# Mutational analysis of a minibinder against a Brevibacillus LysR substrate-binding domain

The target was a LysR substrate-binding domain-containing protein from Brevibacillus.

Target sequence: MPHGLHNLGGITYKSLWIQPYSIILPEDHPLADQTDLSIAQLAQEPFVMLEREESPQGYDYVLSLCAKHGFSPRIVSQASRTDAVLMIVDAGIGITILSHHLLLYASPSLRFIDIQDEEHQVDIVASWKTANENPSVPLFIQEVETALQRLESRQP

Starting binder sequence: SDPDVILTFRFRGGRLRPADADVDELIEEVEEIVERFNDNGFVATLDVEEDDDDDDDETEIAVAIYFN

Computed backbone of the complex, before any changes:
Amino acid sequence: MPHGLHNLGGITYKSLWIQPYSIILPEDHPLADQTDLSIAQLAQEPFVMLEREESPQGYDYVLSLCAKHGFSPRIVSQASRTDAVLMIVDAGIGITILSHHLLLYASPSLRFIDIQDEEHQVDIVASWKTANENPSVPLFIQEVETALQRLESRQP
Amino acid sequence: SDPDVILTFRFRGGRLRPADADVDELIEEVEEIVERFNDNGFVATLDVEEDDDDDDDETEIAVAIYFN
């Protein structure tokens, strides 16, 4: 049975990918080997952030997450672009928290550790009319799933 | 006139002012898939529509795919 497949109002929906936020750090970081890393363990780490102006909600999410776990992040660097933040993290300046799907575009020297927070996720959902019998529909969906799996080999 | 498939990218939690850059990268992956479909004799096009998100914690981008 396909996961995430359901019918509502004559439209079929299939969840192709659900993406959490991730802790992002260099693969050689002492914490990089911990797959069950708690947020509280980040309390003493330097943080690299997007400027709040660029993503107010994402910025505030990181602050709220850290506050929920008892600390305020020590922000040592900020940038106005996601790719710049990832480059600064790759250089070993600090860590960050951004969406998991950035793994598709990140340097292979970065480690992504998913945060189990069901309220804040990135979703990719396919939908089509249930009565649509065009055989290109399932073939296209399969190609999208294959492309996502090629870029992501082991995600829950 | 109706799309055959809609791919919906939902970015919960408001992280996604960088969503324009992140979404562009994902759309490029979809464009490559469409290109492969056309190279193999399928006729597919796409159209991108950003939903104006008044929710504080969500951004949604819809990519409409049409087959002939």

All structures and binding outcomes described here were computed by prediction, and none was measured.

## Round 1: R10S

The R10S variant was predicted to bind on par with the starting design and was not retained. Arg10, in the binder's first strand, formed both a backbone hydrogen bond and a salt bridge with target Asp123. Serine kept only the backbone bond, suggesting that strand pairing mattered more here than charge.

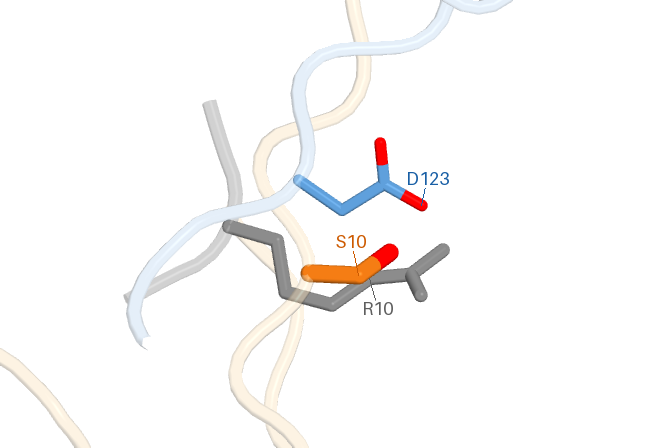
R10S beside target Asp123, with the old side chain in gray, the new one in orange and target residues in blue. These views use one predicted model apiece and draw its polar contacts as dashes; the description keeps to bonds found in a majority of the models.

## Round 2: P18N

P18N left predicted binding essentially unchanged and was set aside. The binder shifted on the target, but neither proline nor asparagine made a lasting contact from this position in its first helix.

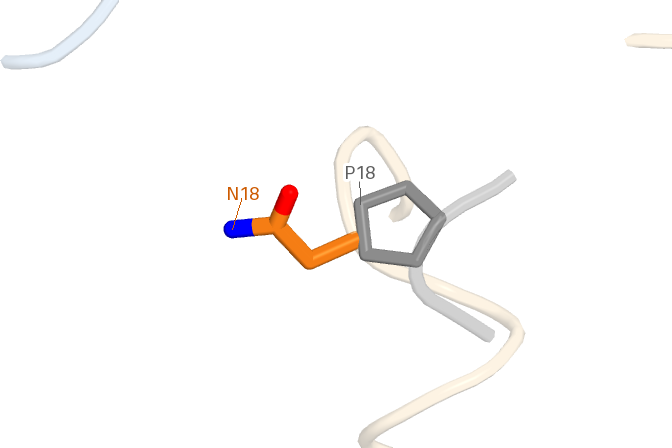
P18N, with the old binder laid onto the new pose and no target residue close enough to draw.

## Round 3: F67V

Following F67V, modelled binding was about the same, so the starting design stood. Phe67, in the binder's third strand, lay against target Asn134, Ser136, Val137 and Phe140, whereas the smaller valine reached only Ser136 and Phe140. The pose moved, bringing binder Ala21 and Asp22 onto target Tyr105 and binder Leu26 onto target Trp17, which may have offset the loss.

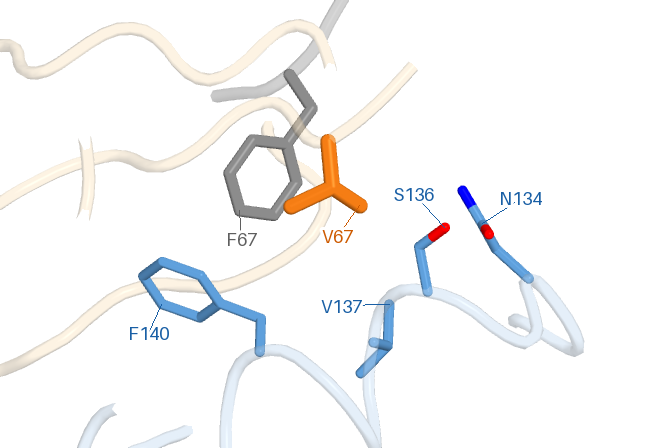
F67V with target Asn134, Ser136, Val137 and Phe140.

## Round 4: E29D

Relative to the best design so far, E29D made the predicted interaction neither stronger nor weaker, and it was dropped. Glu29, in the binder's first helix, rested on target Leu151. In a shifted pose, the shorter aspartate instead packed against target Tyr105 and hydrogen-bonded to it, apparently an even exchange.

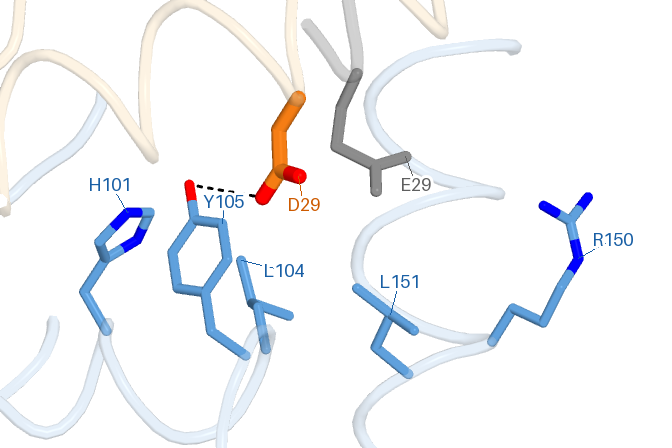
E29D with nearby target residues, including Tyr105 and Leu151.

## Round 5: V5K + R15Y + D22H

The V5K + R15Y + D22H mutant looked like a step backward in the predictions and was rejected. No reliable binding arrangement emerged, so its contacts could not be assessed. Beforehand, binder Arg15 and Asp22 had no persistent contacts, while Val5 in the first strand sat against target Val137 and Ile141. Placing a charged lysine on that hydrophobic surface was a plausible cause, although it was not tested alone.

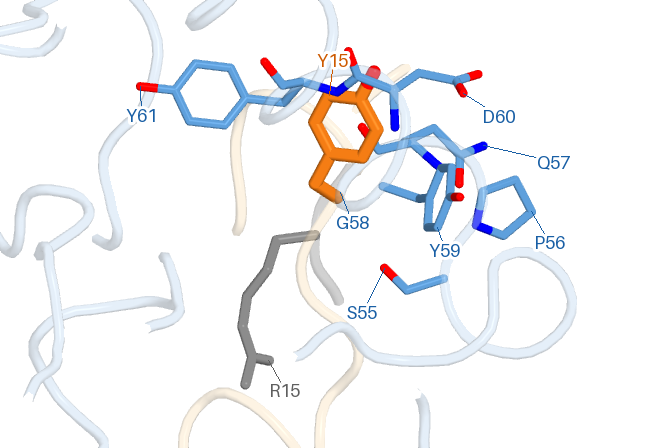
R15Y near target residues Ser55 to Tyr61, with the variant laid onto the earlier design's pose.

## Round 6: F37I

The F37I variant was expected to bind about as well as the best design so far and was not kept. Phe37, in the binder's first helix, covered target Leu139 and Phe140; isoleucine contacted Phe140 and Glu143. As the pose adjusted, binder Val34 left Phe140, binder Leu26 met target Trp17, and binder Glu29 formed a salt bridge with target Arg154. An aromatic ring thus seemed dispensable at position 37.

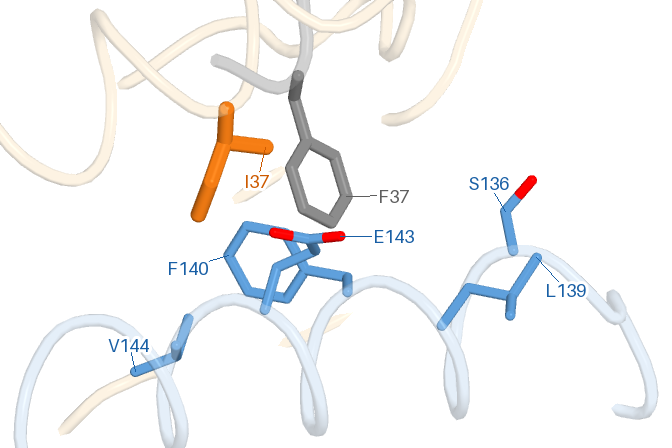
F37I with nearby target residues, including Leu139, Phe140 and Glu143.

## Round 7: P18V + F67A

P18V + F67A hurt predicted binding and was discarded. Binder position 18 remained out of contact, while Ala67 lost all the packing that phenylalanine had made around target Val137 and Phe140. Binder Val63 replaced Val34 against Phe140, and the backbone of binder Ile65 bonded to target Asn134. Since valine had been tolerated at position 67, alanine may have been too small, though an effect of P18V could not be excluded.

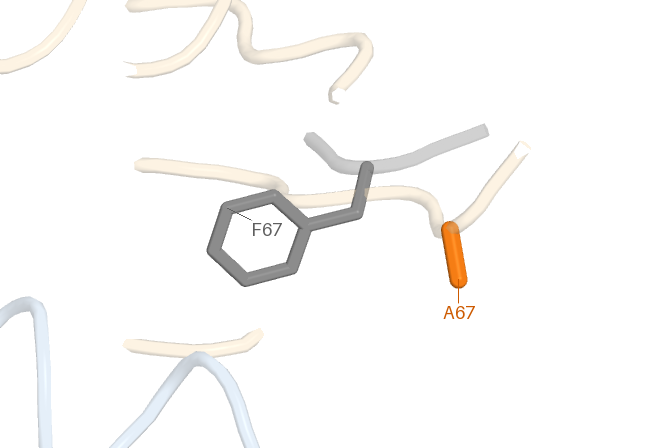
F67A, with the old binder laid onto the new pose and no target residue close enough to draw.

## Round 8: V5I + L16Q

Following V5I + L16Q, predicted binding was enhanced, and this variant became the best design so far. In the binder's first strand, Ile5 kept valine's contacts with target Val137 and Ile141 and also reached Phe140, consistent with a larger side chain filling the hydrophobic patch. In the first helix, Gln16 hydrogen-bonded to target Ser55, where leucine had made no stable contact.

The pose also changed, placing binder Pro18 against target Leu102 and Tyr105, and binder Ala19 against target His101. The gain could not be assigned to either mutation alone.

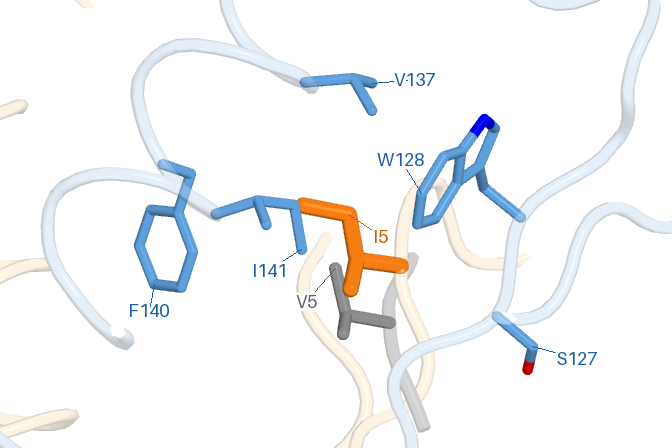
V5I with nearby target residues, including Val137, Phe140 and Ile141.

## Round 9: D22L

Relative to the best design so far, D22L made the modelled interaction stronger, and it was carried forward. Asp22, in the binder's first helix, had come to hydrogen-bond with target Tyr105. Leucine packed against target His101 and bonded to Tyr105 through its backbone. A nonpolar side chain probably suited these rings better than a carboxylate, which is costly to remove from water.

Binder Arg15 also gained packing and a backbone hydrogen bond with target Glu54, and binder Gln16 reached target Leu50. The contacts that Pro18 and Ala19 had gained in the previous round were lost.

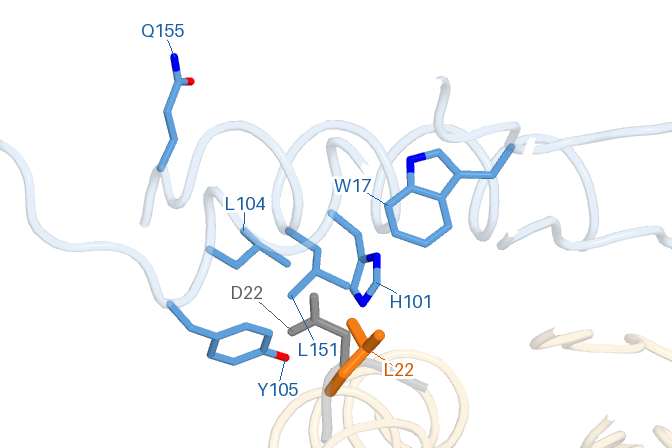
D22L with nearby target residues, including Trp17, His101 and Tyr105.

## Round 10: G13R + I65L

The G13R + I65L mutant was a setback in the predictions and was not adopted. Gly13, in the loop after the binder's first strand, had grazed target Glu54, Ser55 and Gln121, whereas arginine made no lasting contact. In the third strand, Leu65 lay on target Phe140 as isoleucine had.

Binder Arg12 lost its backbone pairing with target Gln121 and its salt bridge with target Asp123, although binder Leu22 and Leu26 gained packing. Glycine may have allowed a turn that held the end of the strand in place, but the mutations were not separated.

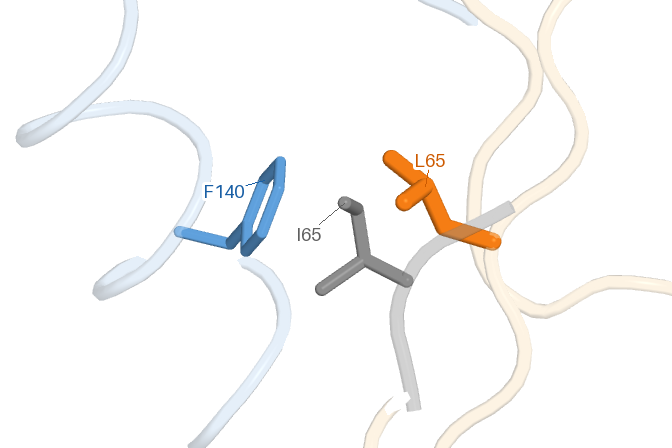
I65L beside target Phe140.

## Round 11: D56R

The D56R variant was predicted to match the best design so far and was not retained. Neither side chain engaged the target consistently from this binder loop, which probably explained why reversing the charge mattered little. Binder Asp57 gained a contact with target Pro56, while binder Leu7 and Ala19 lost theirs with target Val144 and Tyr105, respectively.

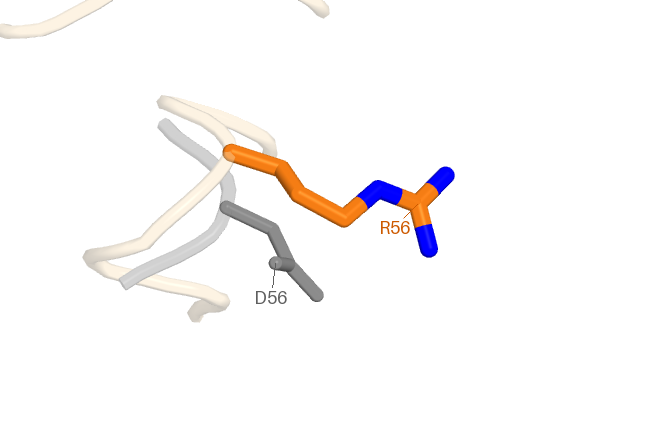
D56R, with no target residue close enough to draw.

## Round 12: I6V

I6V had no appreciable effect on computed binding, and isoleucine was kept. Both residues paired with target Ser127 through the backbone of the binder's first strand, an interaction that should be largely indifferent to the loss of a methyl group.

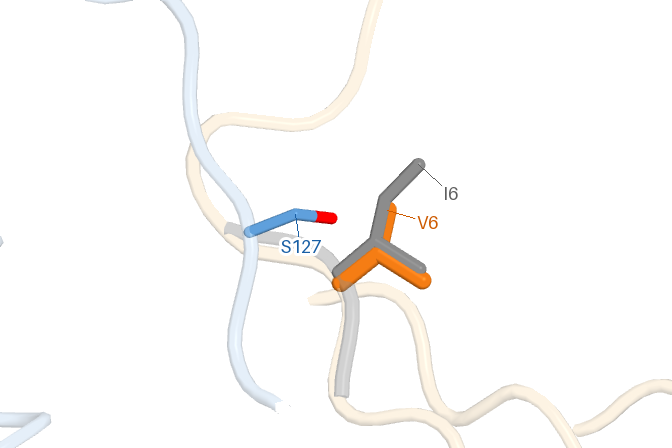
I6V beside target Ser127.

## Round 13: F11L + F42Y

Following F11L + F42Y, predicted binding was reduced, and the pair was rejected. Phe11, in the binder's first strand, had packed against target His101, Gln121 and Val122, but leucine only brushed Gln121. Binder loop position 42 stayed marginal, with tyrosine lightly touching target Ser136 and Leu139. Binder Arg15 also lost its hold on target Glu54, while binder Leu22 and Leu26 gained packing. Loss of the Phe11 ring was the likelier cause, though it was not isolated.

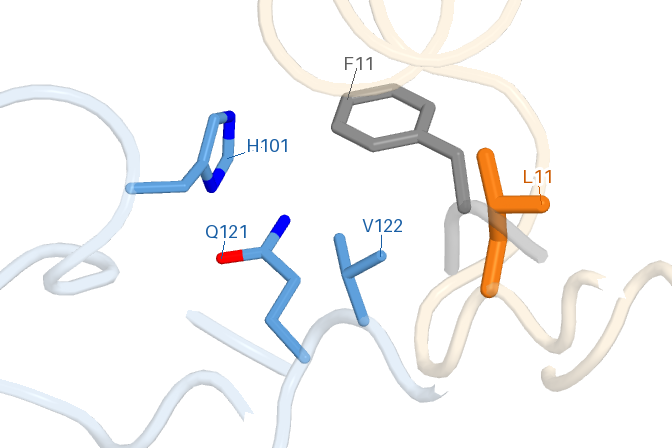
F11L with target His101, Gln121 and Val122.

## Round 14: Q16A

Relative to the best design so far, Q16A left the predicted interaction about as strong, and it was set aside. Binder Gln16 had packed against target Leu50 and Thr82 and hydrogen-bonded to Glu54 and the Ser80 backbone. Alanine kept only faint contact and neither bond. Those bonds may have been worth little, or new packing of binder Pro18 on target Leu102 and binder Leu22 on target Trp17 may have compensated.

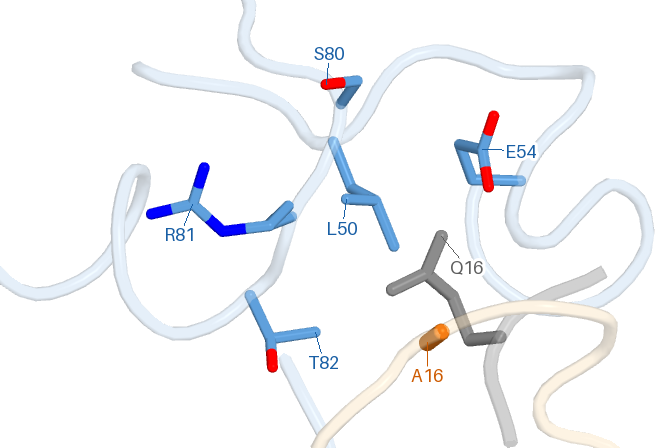
Q16A with target Leu50, Glu54, Ser80, Arg81 and Thr82.

## Round 15: R12N + Q16P + F67I

The R12N + Q16P + F67I mutant appeared weaker in the predictions and was discarded. Binder Asn12 stayed paired with target Gln121 and bonded to the target His120 backbone, but lost the salt bridge with Asp123. Binder Pro16 only skimmed target Thr82, and neighboring Arg15 separated from target Glu54. Binder Ile67 kept target Ser136 and Phe140 and gained a backbone bond to Asn134, but lost Val137.

Because smaller residues had been tolerated at positions 16 and 67, proline's constraint on the backbone was a possible cause, as was the sum of several losses.

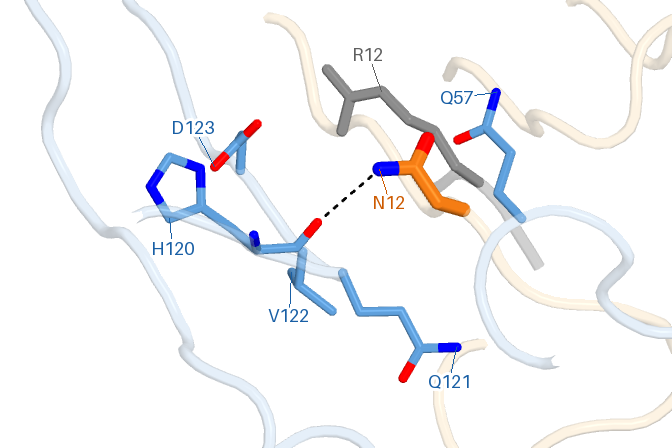
R12N with nearby target residues, including His120, Gln121 and Asp123.

## Round 16: P18D + A21R + V23A

The P18D + A21R + V23A variant was predicted to bind more strongly and became the best design so far. All three mutations lay in the binder's first helix. Asp18 hydrogen-bonded to target Thr82 and packed against Thr82 and Leu102, where proline had lacked a stable contact. The long Arg21 side chain lay against target Tyr105, which alanine had scarcely reached, while position 23 remained out of contact.

Binder Arg12 also engaged target His120, although the Arg15 backbone bond to target Glu54 and the Gln16 packing on target Leu50 were lost. Better coverage by the helix probably helped, but no single mutation could be credited.

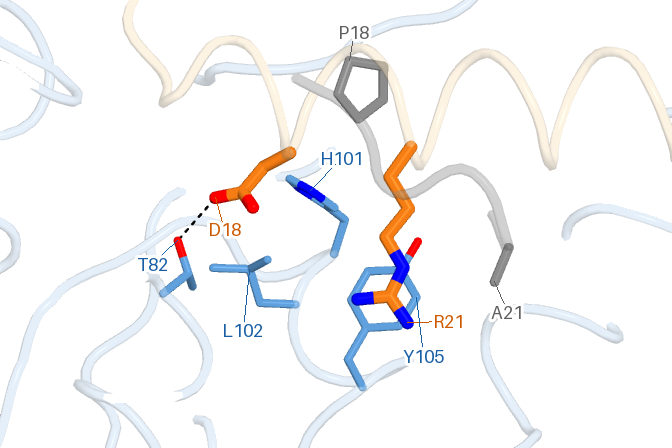
P18D and A21R with target Thr82, His101, Leu102 and Tyr105.

## Round 17: R12E

R12E did not noticeably change modelled binding and was not kept. At the end of the binder's first strand, glutamate gave up arginine's contacts with target His120 and its salt bridge with Asp123, retaining only the backbone pairing with Gln121. As at position 10, the backbone appeared to matter more than the charge.

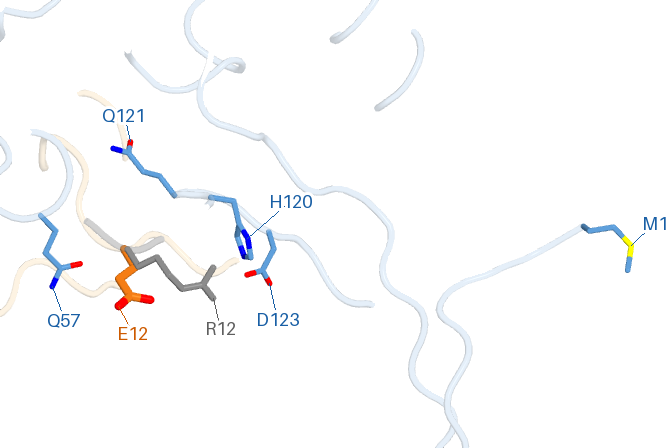
R12E with nearby target residues, including His120, Gln121 and Asp123.

## Round 18: F42I + D57G

Following F42I + D57G, predicted binding was enhanced, and both mutations were retained. At binder loop position 42, phenylalanine had grazed target Ser136 and Leu139, and isoleucine grazed only Ser136. In the binder's third strand, Gly57 lost aspartate's hydrogen bond to target Gln57, and binder Arg12 no longer packed against target His120. These contact changes did not explain the gain.

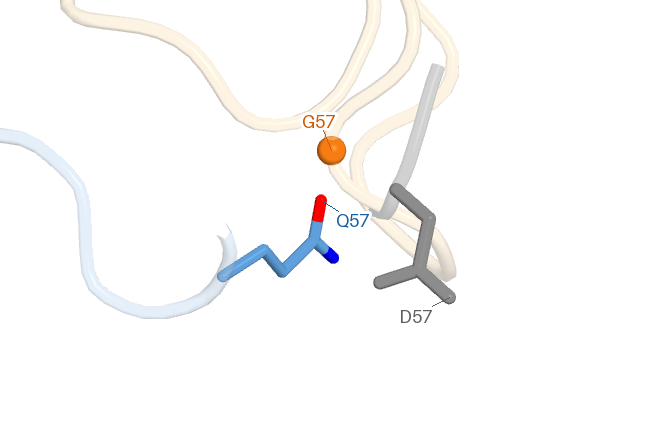
D57G beside target Gln57.

## Final design

The best design overall carried V5I + L16Q + P18D + A21R + D22L + V23A + F42I + D57G. It was predicted to bind far better than the starting design, with a confidently modelled interface.

Final binder sequence: SDPDIILTFRFRGGRQRDADRLADELIEEVEEIVERFNDNGIVATLDVEEDDDDDDGETEIAVAIYFN

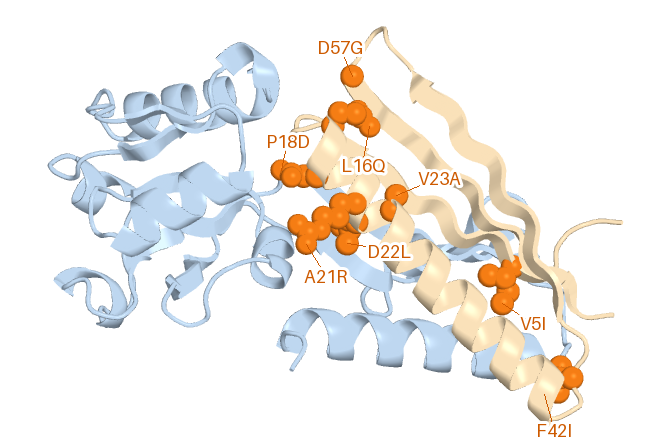
The final complex, with the target in pale blue, the binder in pale orange and side chains that differ from the start as orange spheres.

## What the predictions favored

The predictions favored a binder strand running along the target's own strand, with positions 6, 8, 10 and 12 pairing through the backbone with target Ser127, Val125, Asp123 and Gln121. Single substitutions at 6, 10 and 12 were tolerated, and neither salt bridge to Asp123 was individually required. The intervening positions suited hydrophobic side chains, with binder Leu7, Phe9 and Phe11 resting on target Ala126, Ile124 and Val122.

Target Phe140 anchored a hydrophobic patch covered by binder Ile5, Val30, Ile33, Val34, Phe37, Ile65 and Phe67. Medium-sized branched residues could replace phenylalanine at 37 or 67. At the rim, binder Glu29 and Arg36 formed salt bridges with target Arg150 and Glu143.

On the binder's first helix, the clearest single preference was for leucine over aspartate at position 22, which finally packed against target Trp17, His101 and Val122. Binder Leu26 added nonpolar packing on target Trp17 and Ile124, Asp18 bonded to target Thr82, and Arg21 and Glu25 lay against target Tyr105. In the preceding loop, binder Gly13 made backbone bonds to target Ser55, Gln57, Gly58 and Gln121, and binder Arg15 formed a salt bridge with target Glu54.

The changes most plausibly worth avoiding were a charge at binder position 5, a smaller residue at 11, a bulky one at 13, proline at 16 and alanine at 67. Each was tested only alongside other mutations, so these cautions remained inferences from the predictions.